# A minibinder against MsrA, one side chain at a time

The starting design was a helical minibinder of 68 residues that sat with its second and third helices against its target, peptide methionine sulfoxide reductase MsrA. Every structure and change in binding described here came from a computational prediction, and none was observed in an experiment.

The target sequence: MKKLLTLLLVTISCQFIYAQNMENQLPSWNKLTDFEKHVIVDKGTERPGTGIYNAHFEEGTYTCKRCDSPLYTSGDKFDGHCGWPSFDDEIEGAVKRKTDKDGRRTEILCANCDAHLGHVFEGEHLTDKNVRHCVNSVSLNFEPVIVAEENVAIFAGGCFWGVEYYFAELPGVTKTEVGYTGGKKNNPSYREVCYTDTGHAEALQVTYDPSKVTYEELAKLFFEIHDPTQVDRQGPDVGTQYRSEVFYTNNNQKEIAEKLIAELEDNGYKVATKVTEASTFWDAEEYHQMYYFKKDKTPYCHIKTKRFE

The starting binder: QRIMTLEEIGQKAKEEYIDSPNPEAEIPEYMLELYMETGLEKLVSAEEFAAYARKFMLKVIAELAARQ

A model of the two together, with the target as the first chain:
């Protein structure tokens, strides 16, 4: 009993120290198997066609096996027909290059921890970017995008700071994240969404406990905190990123959103809200999360108005 | 209160927030606040304000990039 409790306390303390030291210079890298070390440390190569990510095209982010740093998005992945995962771009600054000692190939490494990833080739013309990162699956982990979860609702109703304000402390909501969705640009920044044609809306992703709040209650709140009759704007915020849109994750959400729109139209609203199947949700920068709470302010562009009985 | 011009709103917001932790987000937010609070929205449409703010912020972004 005391030996087990002492071992548990030491284990908890060691994990806390590892987290602190990761931020303070000490490496807190993941443990690797002998085969993983052969590839990642000793710069070996997986046999072609054997890697778990070779024929893997699920939406998400590929991360470094050793340090968990994000390296590639699924949007950069293509079928290179070479027997290894192939990417034609990288997350900005995530990958560095080093010429092999024999001068024939260019090695790619995790920029954070120097884990061996594989090699990069240029000039093959397999995609318009004309670059192929040929990566060992063993060097990667994968984090899927959270899509089609029954306890997740996604809404765009103008400036996402104001939308988050109304949902973040709502009973039954367990998490809010502001971000970008509904466009085609992968891994967009706030600057890109504001100043280039990404097609993204500013949006809120709401995670909730369905035993405490229903999707219909969340959707009604969404329609009451913004003006759903405005096209490509919300009040003084003009632009396609400020559009009204519901991103449904399942058919039940679609049906509820369409029902509520029909009720609003019966009440005389000319509803401009789009109802669209959810796609990849890109988290906005940490600065934007919980903005009004961090600033100790309230939104003036989002005013709750009763629109339903 | 005197209604500020678009140029005055831009310069005031830049002066206040150019050295803040996130000037790209804080400057346009303060410009919008001034646009609404000083009554300029009665004289200048939201579309015209947005077009001005976009052009203004592209200059600010270029200035921030040059500060390296």
């Amino acid at each position: 009993m005391k030996k087990l409790l002492t071992l548990l306390l030491v284990t908890i303390s060691c994990q806390f120290i590892y987290a602190q030291n990761m931020e303070n210079q000490l490496p807190s890298w993941n443990k690797l198997t002998d085969f993983e070390k052969h590839v990642i440390v000793d710069k070996g190569t997986e046999r072609p066609g054997t890697g778990i990510y070779n024929a893997h095209f699920e939406e998400g982010t590929y991360t470094c096996k050793r340090c968990d740093s994000p390296l590639y998005t699924s949007g950069d992945k293509f079928d290179g027909h070479c027997g290894w995962p192939s990417f034609d771009d990288e997350i900005e600054g995530a990958v560095k290059r080093k010429t092999d000692k024999d001068g024939r190939r260019t090695e790619i490494l995790c920029a954070n921890c120097d884990a061996h990833l594989g090699h990069v080739f240029e000039g093959e013309h397999l995609t318009d970017k004309n670059v192929r990162h040929c990566v060992n699956s063993v060097s990667l982990n994968f984090e899927p995008v959270i899509v089609a979860e029954e306890n997740v609702a996604i809404f765009a109703g103008g400036c996402f700071w104001g939308v988050e304000y109304y949902f973040a402390e709502l009973p039954g909501v367990t998490k809010t994240e502001v971000g970008y969705t509904g466009g085609k640009k992968n891994n967009p920044s706030y600057r890109e969404v504001c100043y280039t044609d990404t097609g993204h809306a500013e949006a809120l992703q709401v995670t909730y406990d369905p035993s405490k709040v229903t999707y219909e209650e969340l959707a009604k709140l969404f329609f009451e905190i913004h003006d759903p009759t405005q096209v490509d704007r919300q009040g003084p915020d003009v632009g396609t990123q400020y559009r009204s849109e519901v991103f449904y994750t399942n058919n039940n959400q679609k049906e509820i959103a369409e029902k509520l729109i029909a009720e609003l139209e019966d009440n005389g609203y000319k509803v401009a809200t789009k109802v669209t199947e959810a796609s990849t949700f890109w988290d906005a920068e940490e600065y934007h999360q919980m903005y009004y709470f961090k600033k100790d302010k309230t939104p003036y562009c989002h005013i709750k108005t009763k629109r339903f009985e | 209160q005197r209604i500020m011009t678009l140029e005055e709103i831009g310069q005031k917001a830049k002066e206040e927030y150019i050295d803040s932790p996130n000037p790209e987000a804080e400057i346009p937010e303060y410009m919008l606040e001034l646009y609404m609070e000083t009554g300029l929205e009665k004289l200048v449409s939201a579309e015209e304000f947005a077009a001005y703010a976009r052009k203004f912020m592209l200059k600010v972004i270029a200035e921030l990039a040059a500060r390296q």

On binder helix 2, E24 and E26 formed salt bridges with target R191 and K295, respectively, while A25 and E29 lay against target W161. Further along, binder L32, Y35 and M36 gathered around P236 in a target loop. Helix 3 met that loop through A46, E47 and A50, then lined target Y195 with R54, M57, L58 and I61.

Each round made one mutation in the current lead, the best design up to that point, and was judged against it.

## Round 1: M57L

M57L was predicted to be strongly deleterious. The helix 3 methionine had rested against target Y195, and with leucine the model could not place the binder reliably. Both side chains are hydrophobic, so the difficulty may have been shape: leucine is shorter, branched and less adaptable.

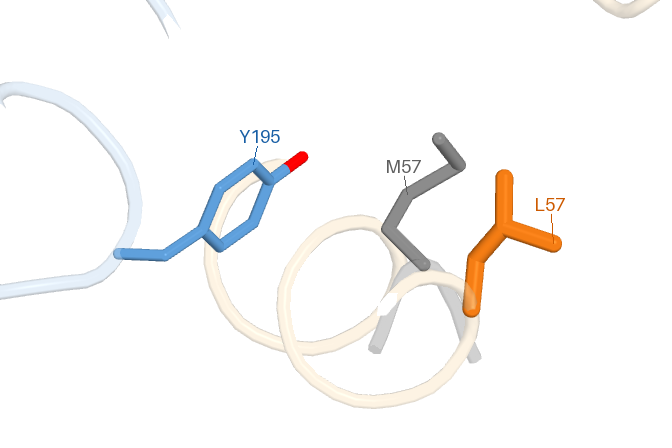
M57L near target Y195, with the variant overlaid on the earlier pose, the old side chain gray, the new one orange and the target blue. Throughout, dashed lines are the polar contacts of just the one model drawn; some don't hold up in repeat predictions, and the text doesn't count them.

## Round 2: E24D

E24D ranked far worse than the starting design. Binder E24 had paired with target R191, whereas the variant had no dependable binding arrangement. Aspartate keeps the charge but is a carbon shorter, which suggested that reach mattered.

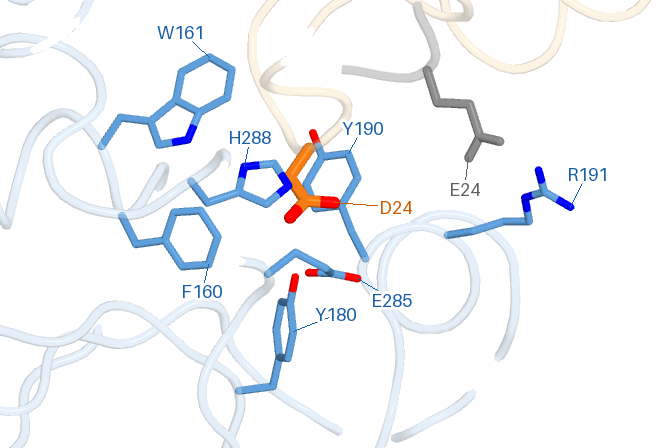
E24D overlaid on the earlier pose, among target residues including W161, Y190 and R191.

## Round 3: E47D

E47D was predicted to be neutral and was not kept. Either acid at this helix 3 position formed a salt bridge with target R233. Perhaps that arginine, being in a loop, could accommodate a shorter partner.

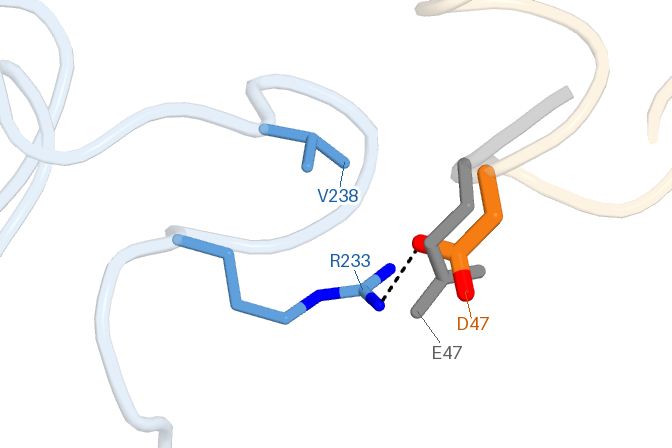
E47D beside target R233 and V238.

## Round 4: E29M

With E29M, the design was expected to be a weaker binder. Methionine retained the glutamate's contact with target W161 and also reached Y292 and Y300. Binder E33 came against Y300 too, and binder E37 hydrogen-bonded to it. These added contacts did not explain the decline, and the starting design remained the current lead.

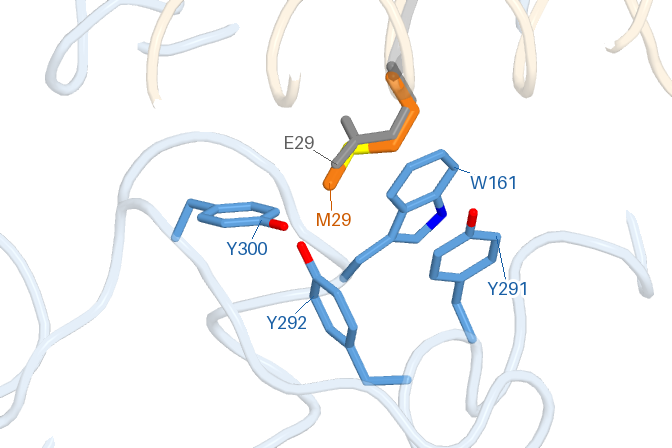
E29M with target W161, Y291, Y292 and Y300.

## Round 5: E29H

E29H ranked better and became the current lead. Histidine lay against target W161, just as glutamate had. A flat, largely uncharged ring may have suited the tryptophan better than a carboxylate or a flexible methionine did in this background.

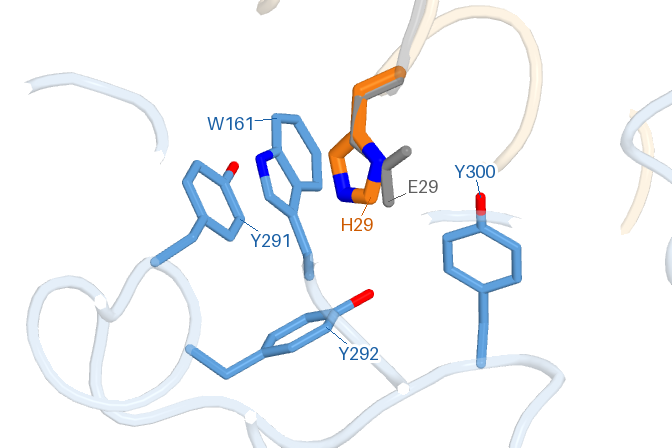
E29H amid target W161, Y291, Y292 and Y300.

## Round 6: A25Y

By the model, A25Y made the design far less likely to bind. In the current lead, this helix 2 alanine sat against target Y287, and the tyrosine variant found no convincing position on the target. There was probably too little room for an aromatic ring where a methyl group had fitted.

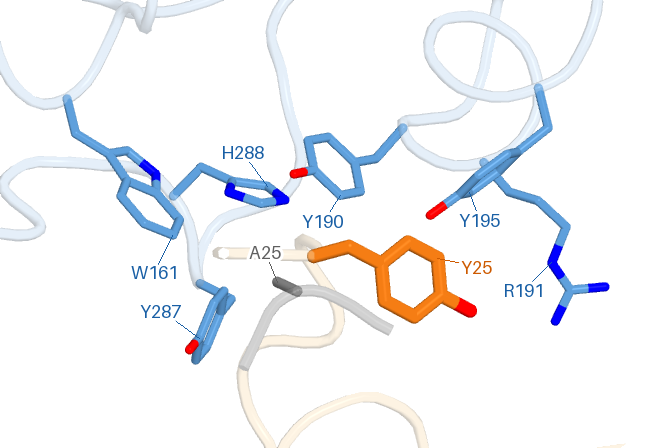
A25Y superimposed on the earlier pose, with target residues including W161, Y190 and Y287.

## Round 7: P21E

P21E was predicted to be beneficial, and it joined E29H in the current lead. Neither residue at this binder loop position kept a consistent contact with the target, although binder H29 gained one with target Y292. The effect may have been indirect, with removal of the rigid proline letting the neighboring helix settle differently.

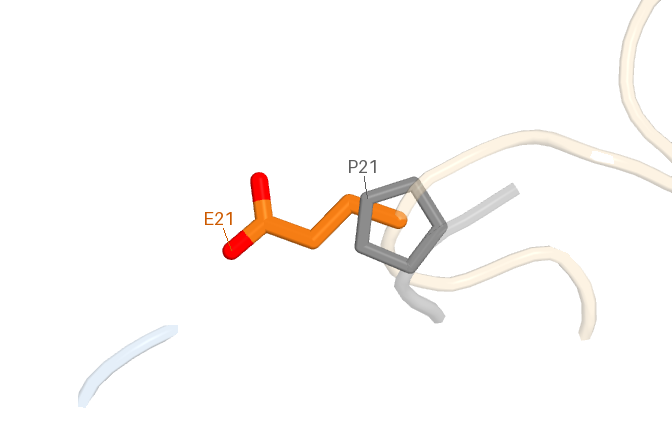
P21E, with no target residue near enough to be shown.

## Round 8: Y17Q

Y17Q ranked far worse. This helix 1 tyrosine had only grazed target K297, yet with glutamine the binder's placement became uncertain. So slight a contact hardly explained the result. The ring may instead have supported the binder's own fold.

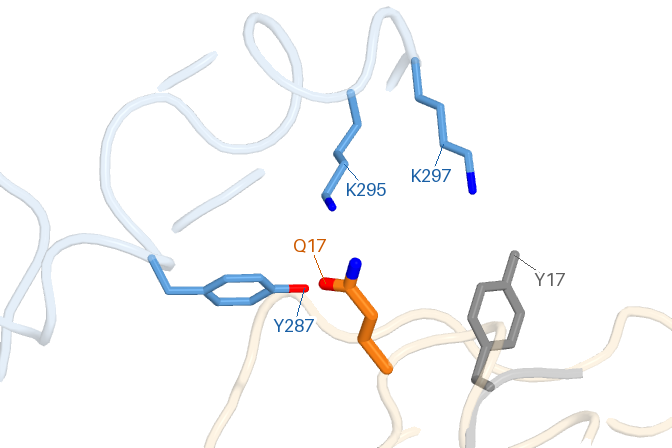
Y17Q overlaid on the earlier pose, with target Y287, K295 and K297.

## Round 9: H29M

H29M ranked about the same, so histidine stayed. Binder H29 had by now been touching target W161, Y292 and Y300, while methionine touched only W161. Binder E26 lost its hydrogen bond to target Y291, and binder Y35 left target P236. In exchange, binder M36 and I61 met target Y300 and R191, respectively.

Those shifts may have cancelled out. Methionine had fared worse than histidine before P21E was present, so the preference here appeared to depend on the rest of the binder.

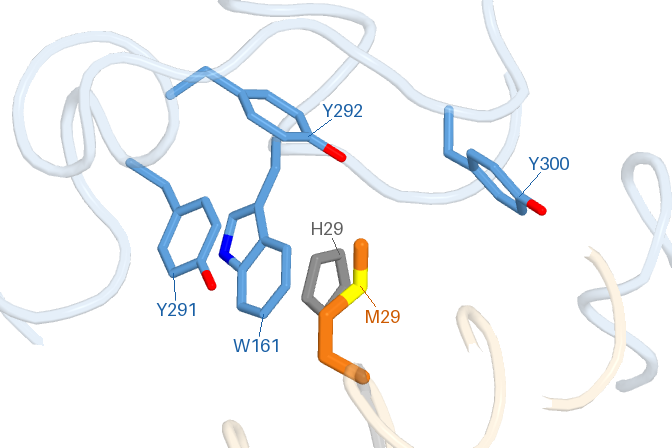
H29M alongside target W161, Y291, Y292 and Y300.

## Round 10: E24Q

The E24Q variant was expected to bind more weakly and was set aside. The salt bridge to target R191 gave way to glancing contacts with Y190, R191 and Y195, though binder A25 picked up target Y190. Glutamine has about the length of glutamate without its charge, so the charge itself seemed to contribute.

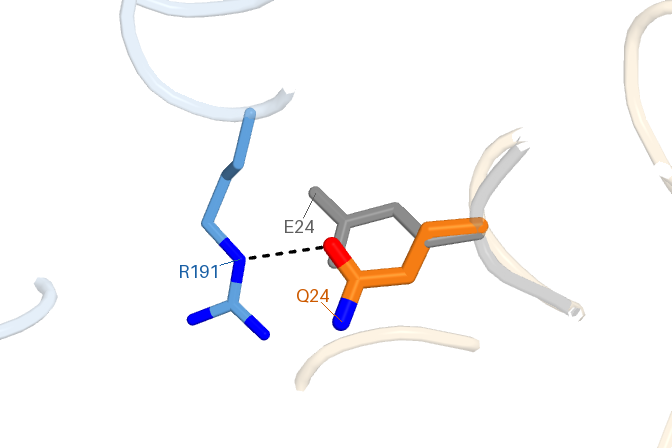
E24Q near target R191, with the previous binder superimposed on the new pose.

## Round 11: E24D

E24D, now made alongside P21E and E29H, was again predicted to be strongly deleterious. The current lead had the salt bridge to target R191, but the variant yielded no trustworthy complex. Taken with the glutamine result, this suggested that binder position 24 needed both charge and length, with shortening the costlier change.

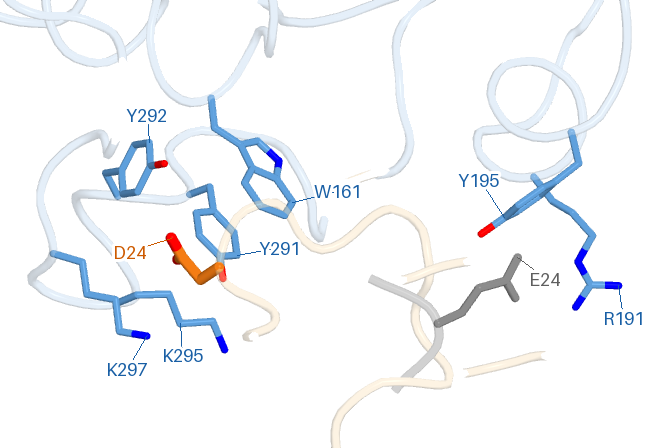
E24D overlaid on the earlier pose, with target residues including W161, R191 and Y195.

## Round 12: A46G

A46G left the design much less likely to bind, according to the model. The alanine had touched target P236, and without its methyl group no reliable binding geometry emerged. Other variants lost that contact and still docked, so glycine's tendency to loosen a helix may have been the greater problem.

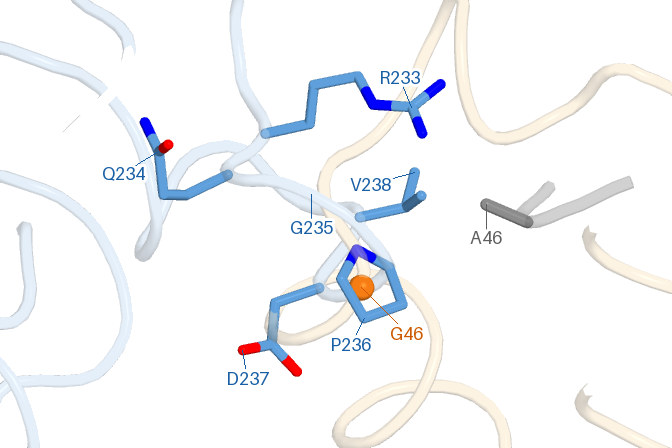
A46G superimposed on the earlier pose, beside target residues R233 through V238.

## Round 13: R54M

R54M ranked worse than the current lead. The helix 3 arginine had hydrogen-bonded to the backbone of target C194 and Y195 while lying against Y195. Methionine preserved the packing but could not donate those hydrogen bonds, a plausible reason for the drop.

Elsewhere, binder A25 and I61 gained contacts with target Y190 and R191, while binder H29 and A46 lost theirs with target Y292 and P236.

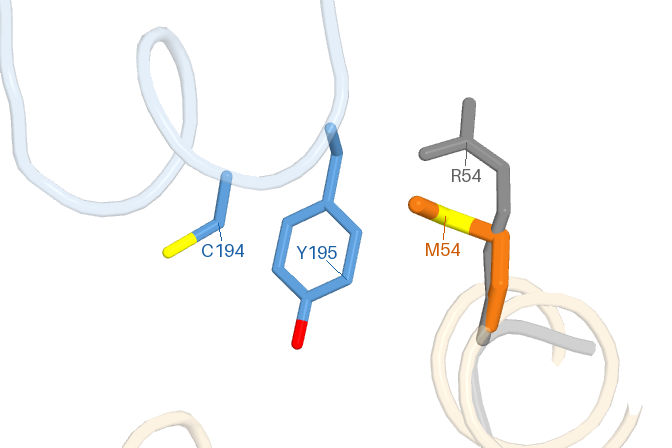
R54M next to target C194 and Y195.

## Round 14: L32A

L32A was expected to give a stronger binder and was carried forward. Like leucine, the helix 2 alanine touched target P236 and Y300. Around it, binder F49 came onto target P236 as A46 came off, binder A25 traded target Y287 for Y190, and binder M57 parted from target Y195. The smaller side chain may have let the helices seat more comfortably around the target loop.

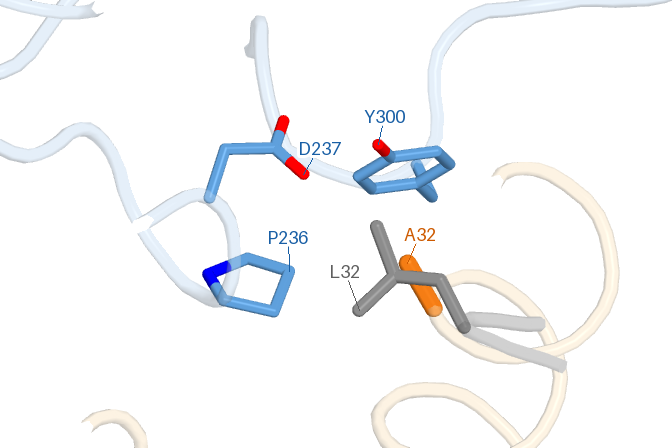
L32A with target P236, D237 and Y300.

## Round 15: I61Y

I61Y was predicted to be deleterious and was not kept. The helix 3 isoleucine had contacted target Y195. Tyrosine reached both Y195 and R191, but binder L58 lost its own contact with Y195. The larger ring may have gained its reach at a neighbor's expense.

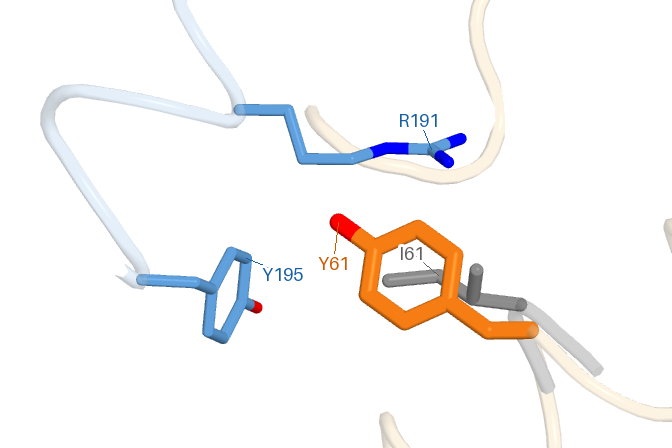
I61Y beside target R191 and Y195.

## The design with P21E, E29H and L32A

The best design overall carried P21E, E29H and L32A. It ranked far better than the start, and its interface was predicted with confidence. In this complex, binder E21 did lie against target Y287, and binder E33 formed a salt bridge with target K297.

Its sequence: QRIMTLEEIGQKAKEEYIDSENPEAEIPHYMAELYMETGLEKLVSAEEFAAYARKFMLKVIAELAARQ

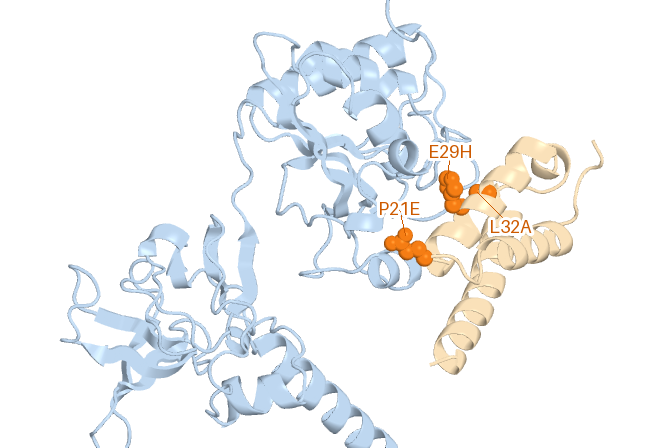
The whole final complex, with the target pale blue, the binder pale orange and the side chains that differ from the start as orange spheres.

## What MsrA wanted from a binder

The predictions favored well-placed polar anchors: glutamate at binder position 24 for target R191, and arginine at 54 for the backbone of target C194 and Y195. Either acid served at 47, opposite target R233. Binder E26 engaged target Y287, Y291 and K295, although it was never varied.

At the packing positions, they favored fit over bulk. Alanine was preferred at binder 25, among the target's aromatic residues, and at 32 and 46, near target P236. Histidine suited position 29 against target W161, though methionine matched it in one background. Binder Y35, M36, F49, A50 and L58, all untested, completed the hydrophobic face with I61. At the margins, the model preferred glutamate to proline at 21 and favored keeping Y17 and M57, despite their scant contact in the final complex.

The changes to avoid, by these predictions, were shortening or neutralizing binder E24, removing the hydrogen bonds of R54, putting glycine at 46, and placing tyrosine at 25 or 61. Touching more of the target was not enough to make a design rank better.